# Substitutions at a nanobody interface with a PilZ domain

This site on a PilZ domain-containing protein asks a binder to handle several kinds of chemistry at once. Its strands present tryptophan, methionine and isoleucine side chains beside polar and acidic groups, while the neighbouring loops are rich in arginine. A nanobody has to cover the nonpolar surface and still find partners for the polar atoms it takes out of water.

All structures and outcomes here are computed predictions, and none comes from an experiment.

Target sequence: MHIGQDTQQRDDRRAHRKSVESTEPVINVITGLSMGHIGNMSRTGVMLIGATRPDSNAIYQIILPLPLKNGTTLNIEVGVQEQWHDQAASTDQYWVGYRIVAISDEDHARLQNWLELPE

Starting nanobody: QVQLVESGGGLVQAGGSLRLSCAASGYTLSNDPVGWFRQAPGKEREGVAAMIDGDSKKLYADSVKGRFTISRDKGKNTVYLQMDSLKPEDTATYYCAAYFLSDEDPAIRQWGQGTQVTVSS

In silico complex, binder last:
């Protein structure tokens, strides 16, 4: 019996995804300012957590800091579009769902490899 | 299809306790961000408690700090909200939310249908 991985993570309707416990900032390429940190990540989307409320449906160019087990960070650059946002329990925190709408072939390959790494 | 089902609401006297449950099906929550929200009639839905960054960070609205505790049981694919020292102003419909990503809908926020909590004075 294959419990766990196959049962817990595989549904034909869902992308492979990875939770991120690091609080490294996600940087807006245009402004140079933090947009928060990664909550979770898949090959097609990212959830950010932070104080910045996005504009609905807005597109941002961002640098995503993907943590590695050796303590360093793999940075990828993506274009993302806001899908939803909520104000979380704290007074200054937003949770924001983004769809990846642009990524270089090189960074796409890096993201795919990163998603396959064990945590 | 992902579904979240809240349970455990009811009528309770002020000072009492309730434990809300949110069972997920069609999706394994694991370390995904989860939260509890509430909405009283005529008011906007407000965040009450959240778990982010796996289990490493729990957040609470100021009005519930020290009284409410969020937790999850990964083996049961269930999120809990323990509510102690309940007050009449805690009366509301409570909703759980999960935040995850899929290929078909790359940034999904999923709500349950809610469970009613009524605190009598």

Residues are numbered sequentially along each chain, without an antibody numbering scheme. Each mutant carries one substitution in the binder and is compared with the baseline, the best design up to that point.

## CDR3 and CDR2 against the strands

The first substitution, A107F, makes no real difference to predicted binding. In CDR3, Ala107 lies against the target's Gln83, Gly97 and Tyr98 and forms a backbone hydrogen bond to Trp84. The phenylalanine rests on Gln83 and Arg99 and gives up that bond, so its new surface may only compensate for what is lost.

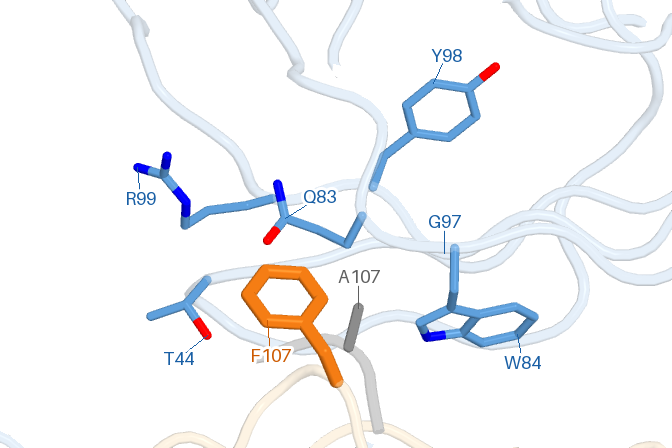
A107F near target Gln83, Trp84 and Arg99, with the old side chain in gray, the new one in orange and target residues in blue. In every panel, a dashed line is a polar contact in that particular model; the text counts only contacts that most of the models share.

Predicted affinity is also maintained with A107I. The branched side chain meets the target's Gly45, Trp84 and Gly97, the backbone bond to Trp84 again disappears, and the binder shifts its pose. Hydrophobic bulk seems to be accommodated here without benefit, and alanine stays.

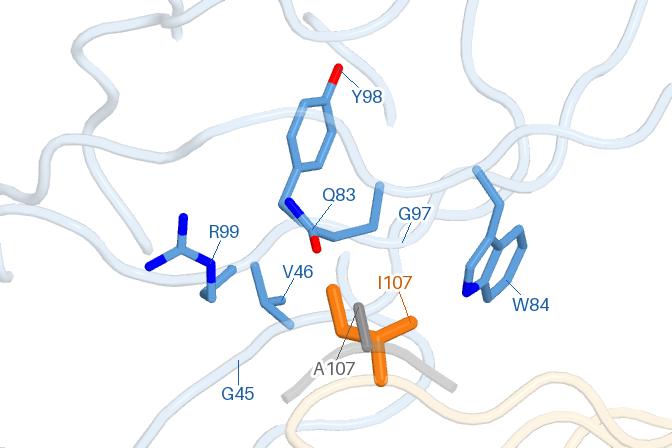
A107I with target Gly45, Trp84 and Gly97.

The computed outcome for A50M, in CDR2, is flat. Methionine touches the target's Trp95 just as alanine does, so the longer chain finds no additional partner. The pose moves, bringing the binder's Leu101 against target Arg17 and taking its Ala107 off Tyr98. The substitution is not kept.

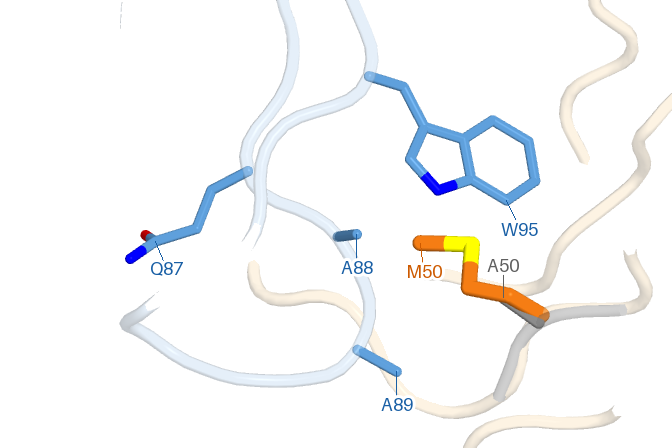
A50M beside target Ala88 and Trp95.

## The polar surface from Asn40 to Gly45 and its surroundings

The L101S mutant is predicted to associate with the target more readily than the baseline. Leu101 in CDR3 lies over the target's Asn40, Met41, Ser42, Gly45 and Val46. Serine stays close to Met41 and Gly45 while hydrogen bonding to Ser42 and the Gly45 backbone, and its own backbone bonds to Asn40.

The binder's Ser102 and Asp103 also gain hydrogen bonds, to target Ser42 and the Arg43 backbone respectively, and Phe100 settles against Arg17. A small hydroxyl side chain probably satisfies polar groups that leucine only covers. L101S enters the baseline.

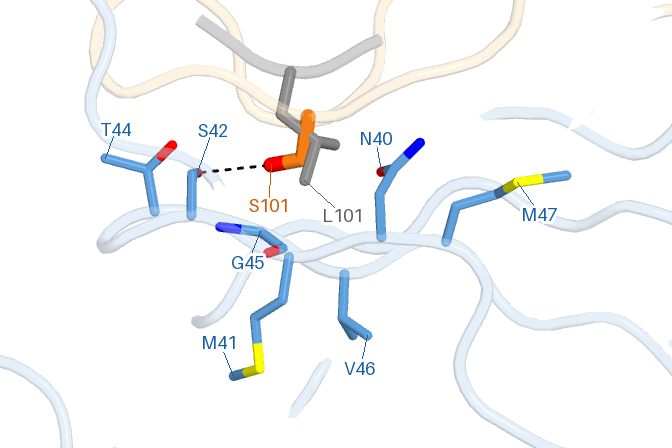
L101S among target Asn40, Met41, Ser42 and Gly45.

As a variant of this new baseline, D103E is a weaker predicted binder. Asp103 in CDR3 rests against the target's Arg43, forming a salt bridge with it and a hydrogen bond to its backbone. Glutamate keeps only the salt bridge, and the binder's Ser101 loses its bonds to Ser42 and Gly45. With charge unchanged, the extra methylene appears to disturb the fit of the loop.

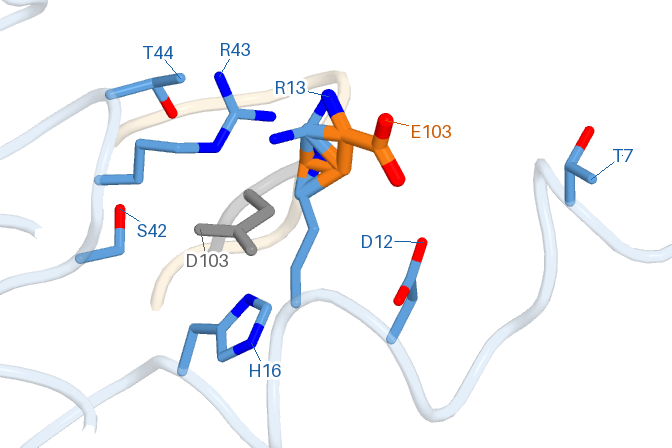
D103E with target Ser42, Arg43 and Thr44.

The same lengthening in CDR2, D53E, hurts predicted binding. Asp53 hydrogen bonds to the target's His37, whereas glutamate loses that partner and only grazes Glu21, another acid. The binder's Tyr27, Thr28 and Asp32 all lose their contacts with target Arg17, suggesting that the disturbance spreads into CDR1.

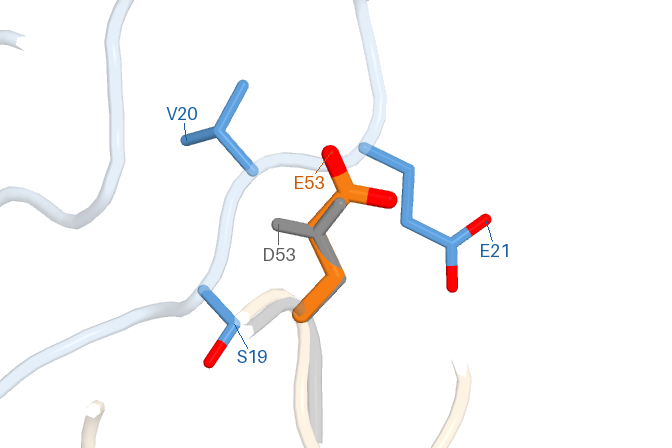
D53E near target Ser19, Val20 and Glu21, with the old binder laid onto the new pose.

Back in CDR3, predicted affinity decreases with D103H. Histidine can hydrogen bond to the target's Arg43, but it replaces neither the salt bridge nor the bond to that residue's backbone. Farther away, the binder's Thr28 and Asp32 release Arg17, and framework Ala61 loses its backbone pairing with target Ala89. Both replacements at 103 suggest that aspartate's short reach suits this spot, perhaps along with its charge.

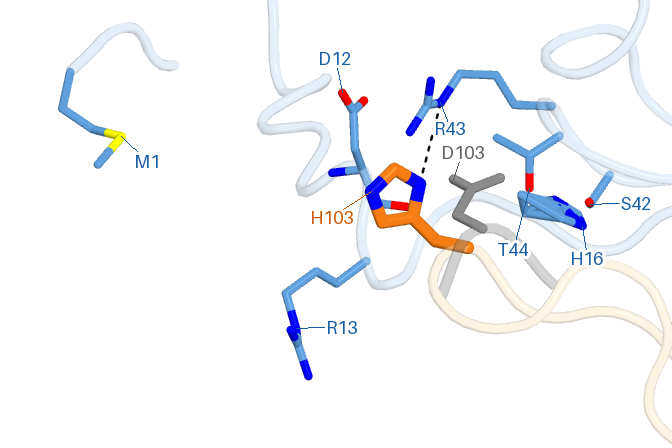
D103H with target His16, Ser42 and Arg43.

D32S, in CDR1, is computed to be negative for binding. Asp32 forms a salt bridge with the target's Arg17 and hydrogen bonds to Ser19 and Asn40. The neutral, shorter serine merely brushes Ser19, and the binder's Thr28 loses its backbone bond to Arg17. The carboxylate probably helps hold CDR1 against this basic loop, and it is retained.

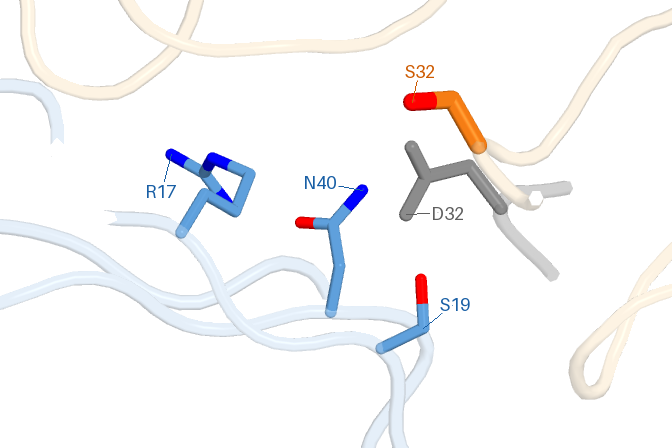
D32S with target Arg17, Ser19 and Asn40.

With P106G, the binder is predicted to associate far more readily. Pro106 in CDR3 sits against the target's Thr44 and Arg99. Glycine gives up that packing and makes a backbone hydrogen bond to Thr44. The binder's Ser101 also engages target Asn40 more closely, bonding to both its side chain and its backbone.

Proline lacks an amide hydrogen and restricts the backbone, so glycine plausibly lets the loop settle into a better bonding geometry. The gain comes despite the loss of the binder's Leu59 contact with Gln93, the Ser101 bond to Ser42 and the Asp103 bond to the Arg43 backbone. P106G joins L101S in the baseline.

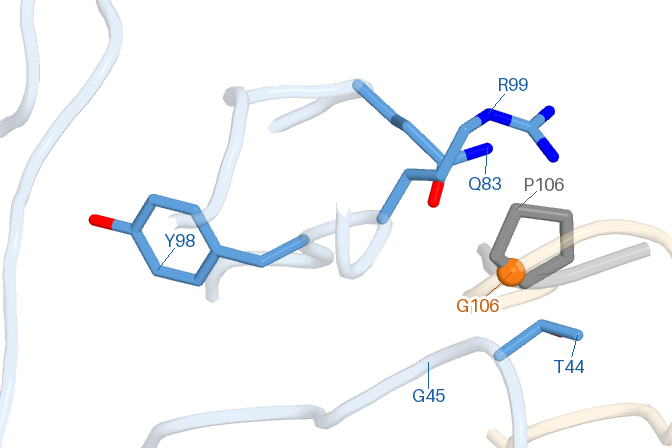
P106G beside target Thr44, Gly45 and Arg99.

## Around Trp84, Asp86 and Arg17

R109Y gives a far weaker predicted binder than the baseline. Arg109 in CDR3 lies against the target's Trp84 and Asp86 and forms a salt bridge with the latter. Tyrosine touches the same residues, but offers Asp86 only a neutral hydrogen bond. The binder's Tyr99 also loses its hold on Asp86, and Ser101 no longer nestles against Asn40. Losing the charge and displacing a neighbour may both contribute.

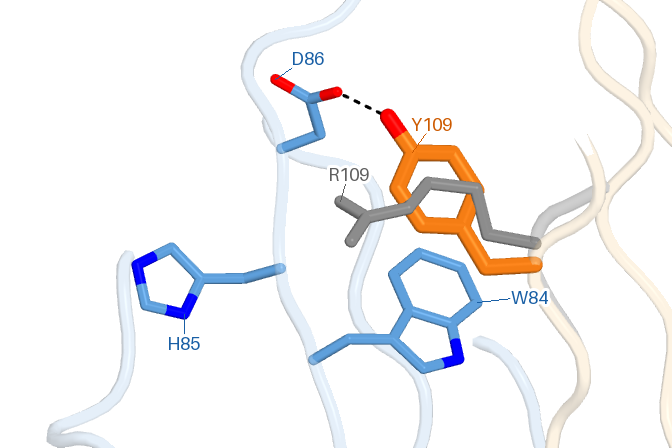
R109Y with target Trp84, His85 and Asp86.

Next, F100Y leaves predicted binding essentially unchanged. The CDR3 phenylalanine leans on the target's Arg17, while tyrosine makes only glancing contact with Arg17 and Asn40. Its hydroxyl finds no steady hydrogen bond, and phenylalanine stays.

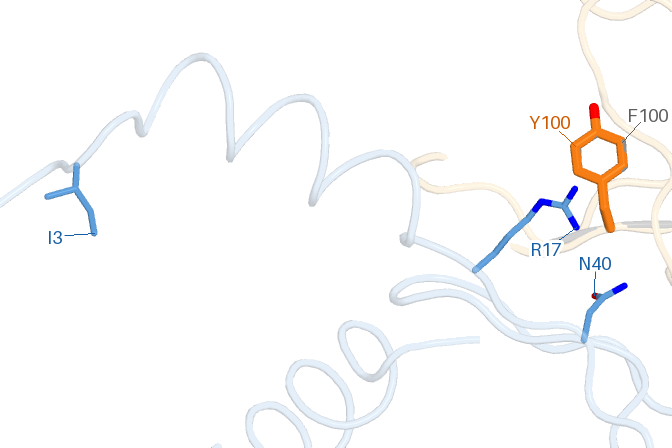
F100Y near target Arg17 and Asn40.

Predicted affinity holds steady after Y27L in CDR1. Leucine rests against the target's Arg17 as tyrosine does, so an aromatic ring seems unnecessary. The binder's Asn31 bond to Glu21, Asp32 backbone bond to Ser19 and Ser101 packing on Gly45 drop out with no evident net cost. The baseline keeps tyrosine.

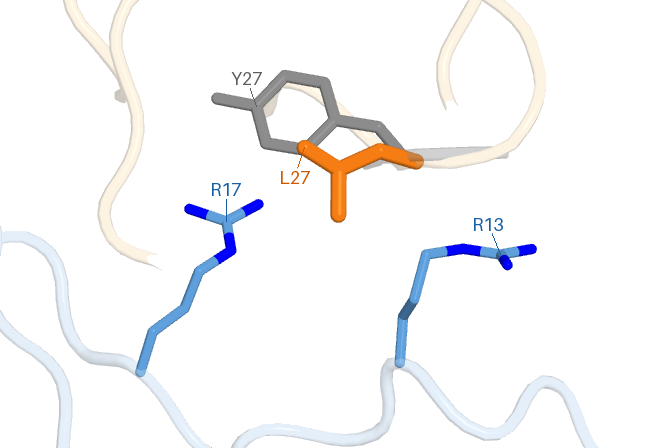
Y27L beside target Arg13 and Arg17.

The computed outcome of A107R is strongly negative for binding. In the current baseline, Ala107 lies against the target's Trp84 and Gly97, with backbone hydrogen bonds to Gln83 and Trp84. Arginine loses those bonds and reaches over Gly45, Val46 and Gly97, while the binder's Ser101 loses much of its grip on Asn40.

Size alone is an incomplete explanation, since phenylalanine and isoleucine are tolerated in the starting design. The cost may come from placing a charge against uncharged residues, or from a loop that has less room after L101S and P106G.

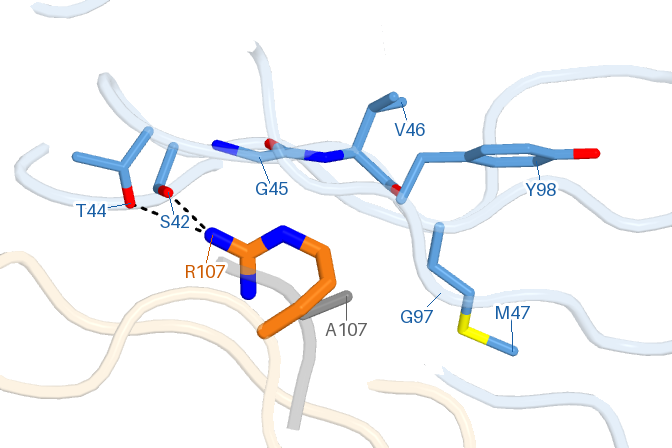
A107R with target Gly45, Val46 and Gly97.

The Y27Q mutant is expected to associate about as readily as the baseline. Glutamine exchanges tyrosine's packing against target Arg17 for a hydrogen bond to it, and the binder's Asn31 lets go of Glu21. Aromatic, aliphatic and polar side chains all perform similarly at 27, so there is no reason to replace tyrosine.

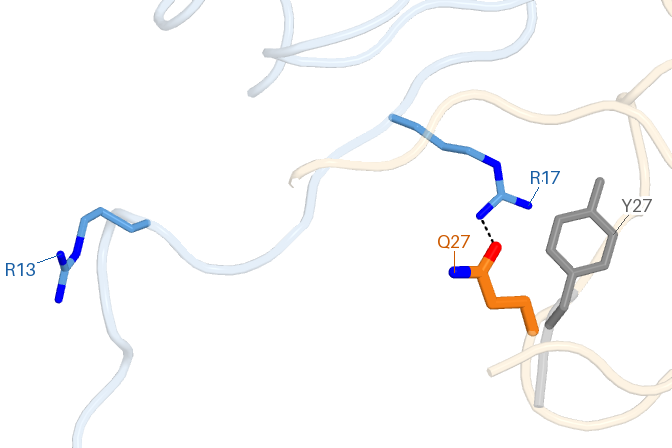
Y27Q beside target Arg13 and Arg17.

R109K is a weaker predicted binder, even though it conserves the charge. Like arginine, lysine lies against the target's Trp84 and forms a salt bridge with Asp86, so the contacts do not explain the drop. Arginine's flat guanidinium group may fit between the ring and the carboxylate better than an amine does. It outperforms both replacements and stays.

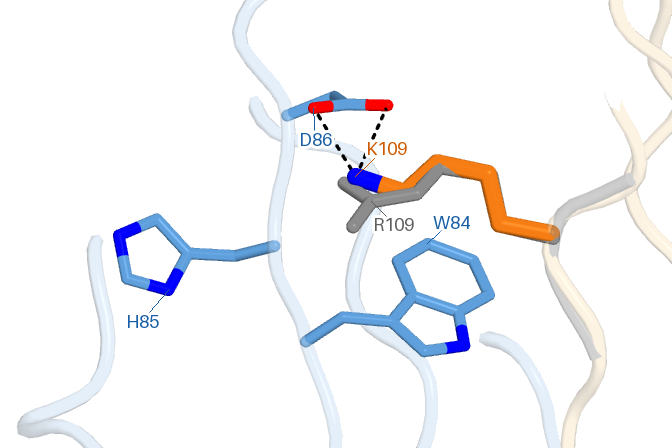
R109K with target Trp84, His85 and Asp86.

## CDR1 near Ser19 and CDR2 near Trp95

Turning to S30G, the substitution has little effect on predicted binding. Ser30 in CDR1 only skims the target's Ser19, and glycine makes no lasting contact. The binder's Asp32 loses its backbone bond to Ser19, apparently a dispensable interaction. Serine is retained.

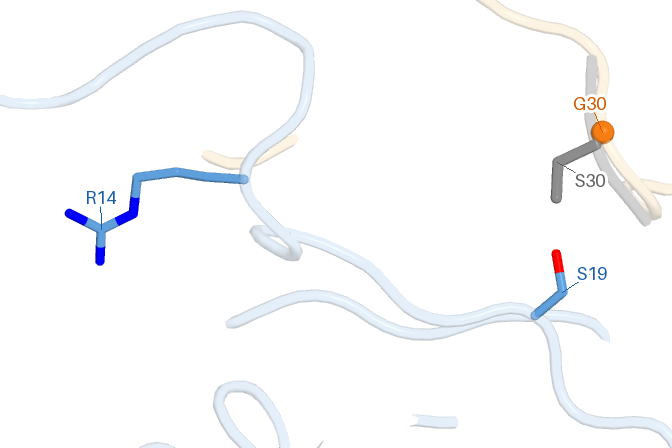
S30G near target Arg14 and Ser19.

Predicted affinity is likewise maintained with N31M. Asparagine's hydrogen bond to the target's Glu21 gives way to light contact with Ser19 and Glu21, and the binder's Asp32 again loses its backbone bond to Ser19. These polar contacts seem to contribute little, perhaps because water readily replaces them. The baseline is unchanged.

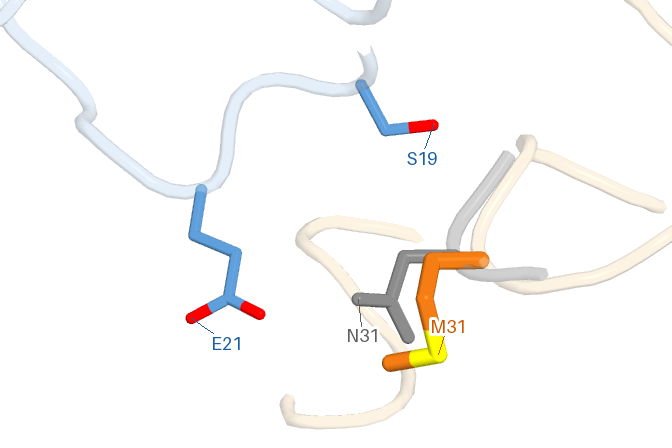
N31M near target Ser19 and Glu21.

I52R, in CDR2, is computed to be positive for binding. Ile52 lies against the target's Ile49 and Trp95. Arginine preserves both contacts and adds a hydrogen bond to Gln93, while the binder's Ala50 gains contact with target Ala88. Its long chain probably stands in for isoleucine while the polar tip reaches a further partner. The binder's Asn31 and Asp32 lose their bonds to Glu21 and Ser19, but the balance is favorable and I52R is kept.

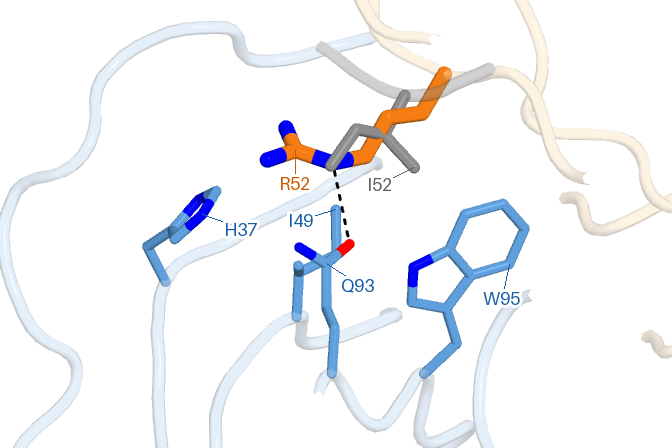
I52R with target Ile49, Gln93 and Trp95.

## What the target wants from a binder

The best design combines I52R, L101S and P106G. It is predicted to bind far better than the starting nanobody, and its interface is modelled with confidence.

Final sequence: QVQLVESGGGLVQAGGSLRLSCAASGYTLSNDPVGWFRQAPGKEREGVAAMRDGDSKKLYADSVKGRFTISRDKGKNTVYLQMDSLKPEDTATYYCAAYFSSDEDGAIRQWGQGTQVTVSS

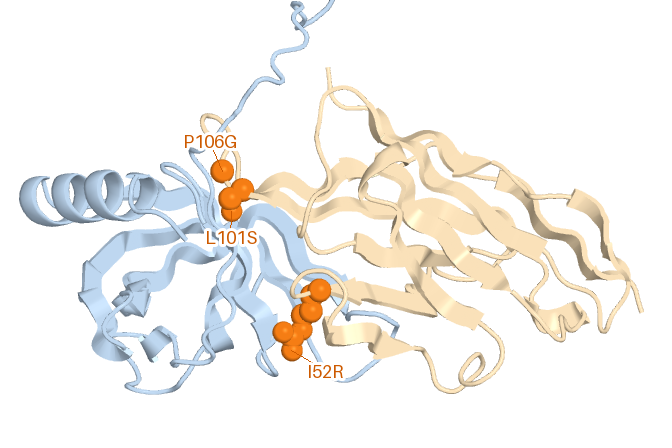
The whole final complex, with the target in pale blue, the binder in pale orange and the side chains that differ from the start as orange spheres.

The predictions favor a CDR3 that hydrogen bonds closely along the target from Asn40 to Gly45. That calls for a small polar side chain at binder position 101, glycine in place of proline at 106 and the short aspartate at 103. Alanine is sufficient at 107, where the backbone bonds to target Gln83 and Trp84.

They also favor arginine at binder position 109, against target Trp84 and Asp86, and aspartate at 32, paired with target Arg17. At 52, arginine covers the target's Ile49 and Trp95 while reaching Gln93. The binder's Pro33 and Tyr99 cover Met47 and Trp95 in both the starting and final models, though neither is tested by substitution.

The changes to avoid, by these predictions, are lengthening Asp53 or Asp103, removing the acid at 32 or 103, placing arginine at 107, and replacing Arg109 with tyrosine or even lysine. Binder positions 27, 30, 31, 50 and 100 tolerate the substitutions tried but gain nothing from them.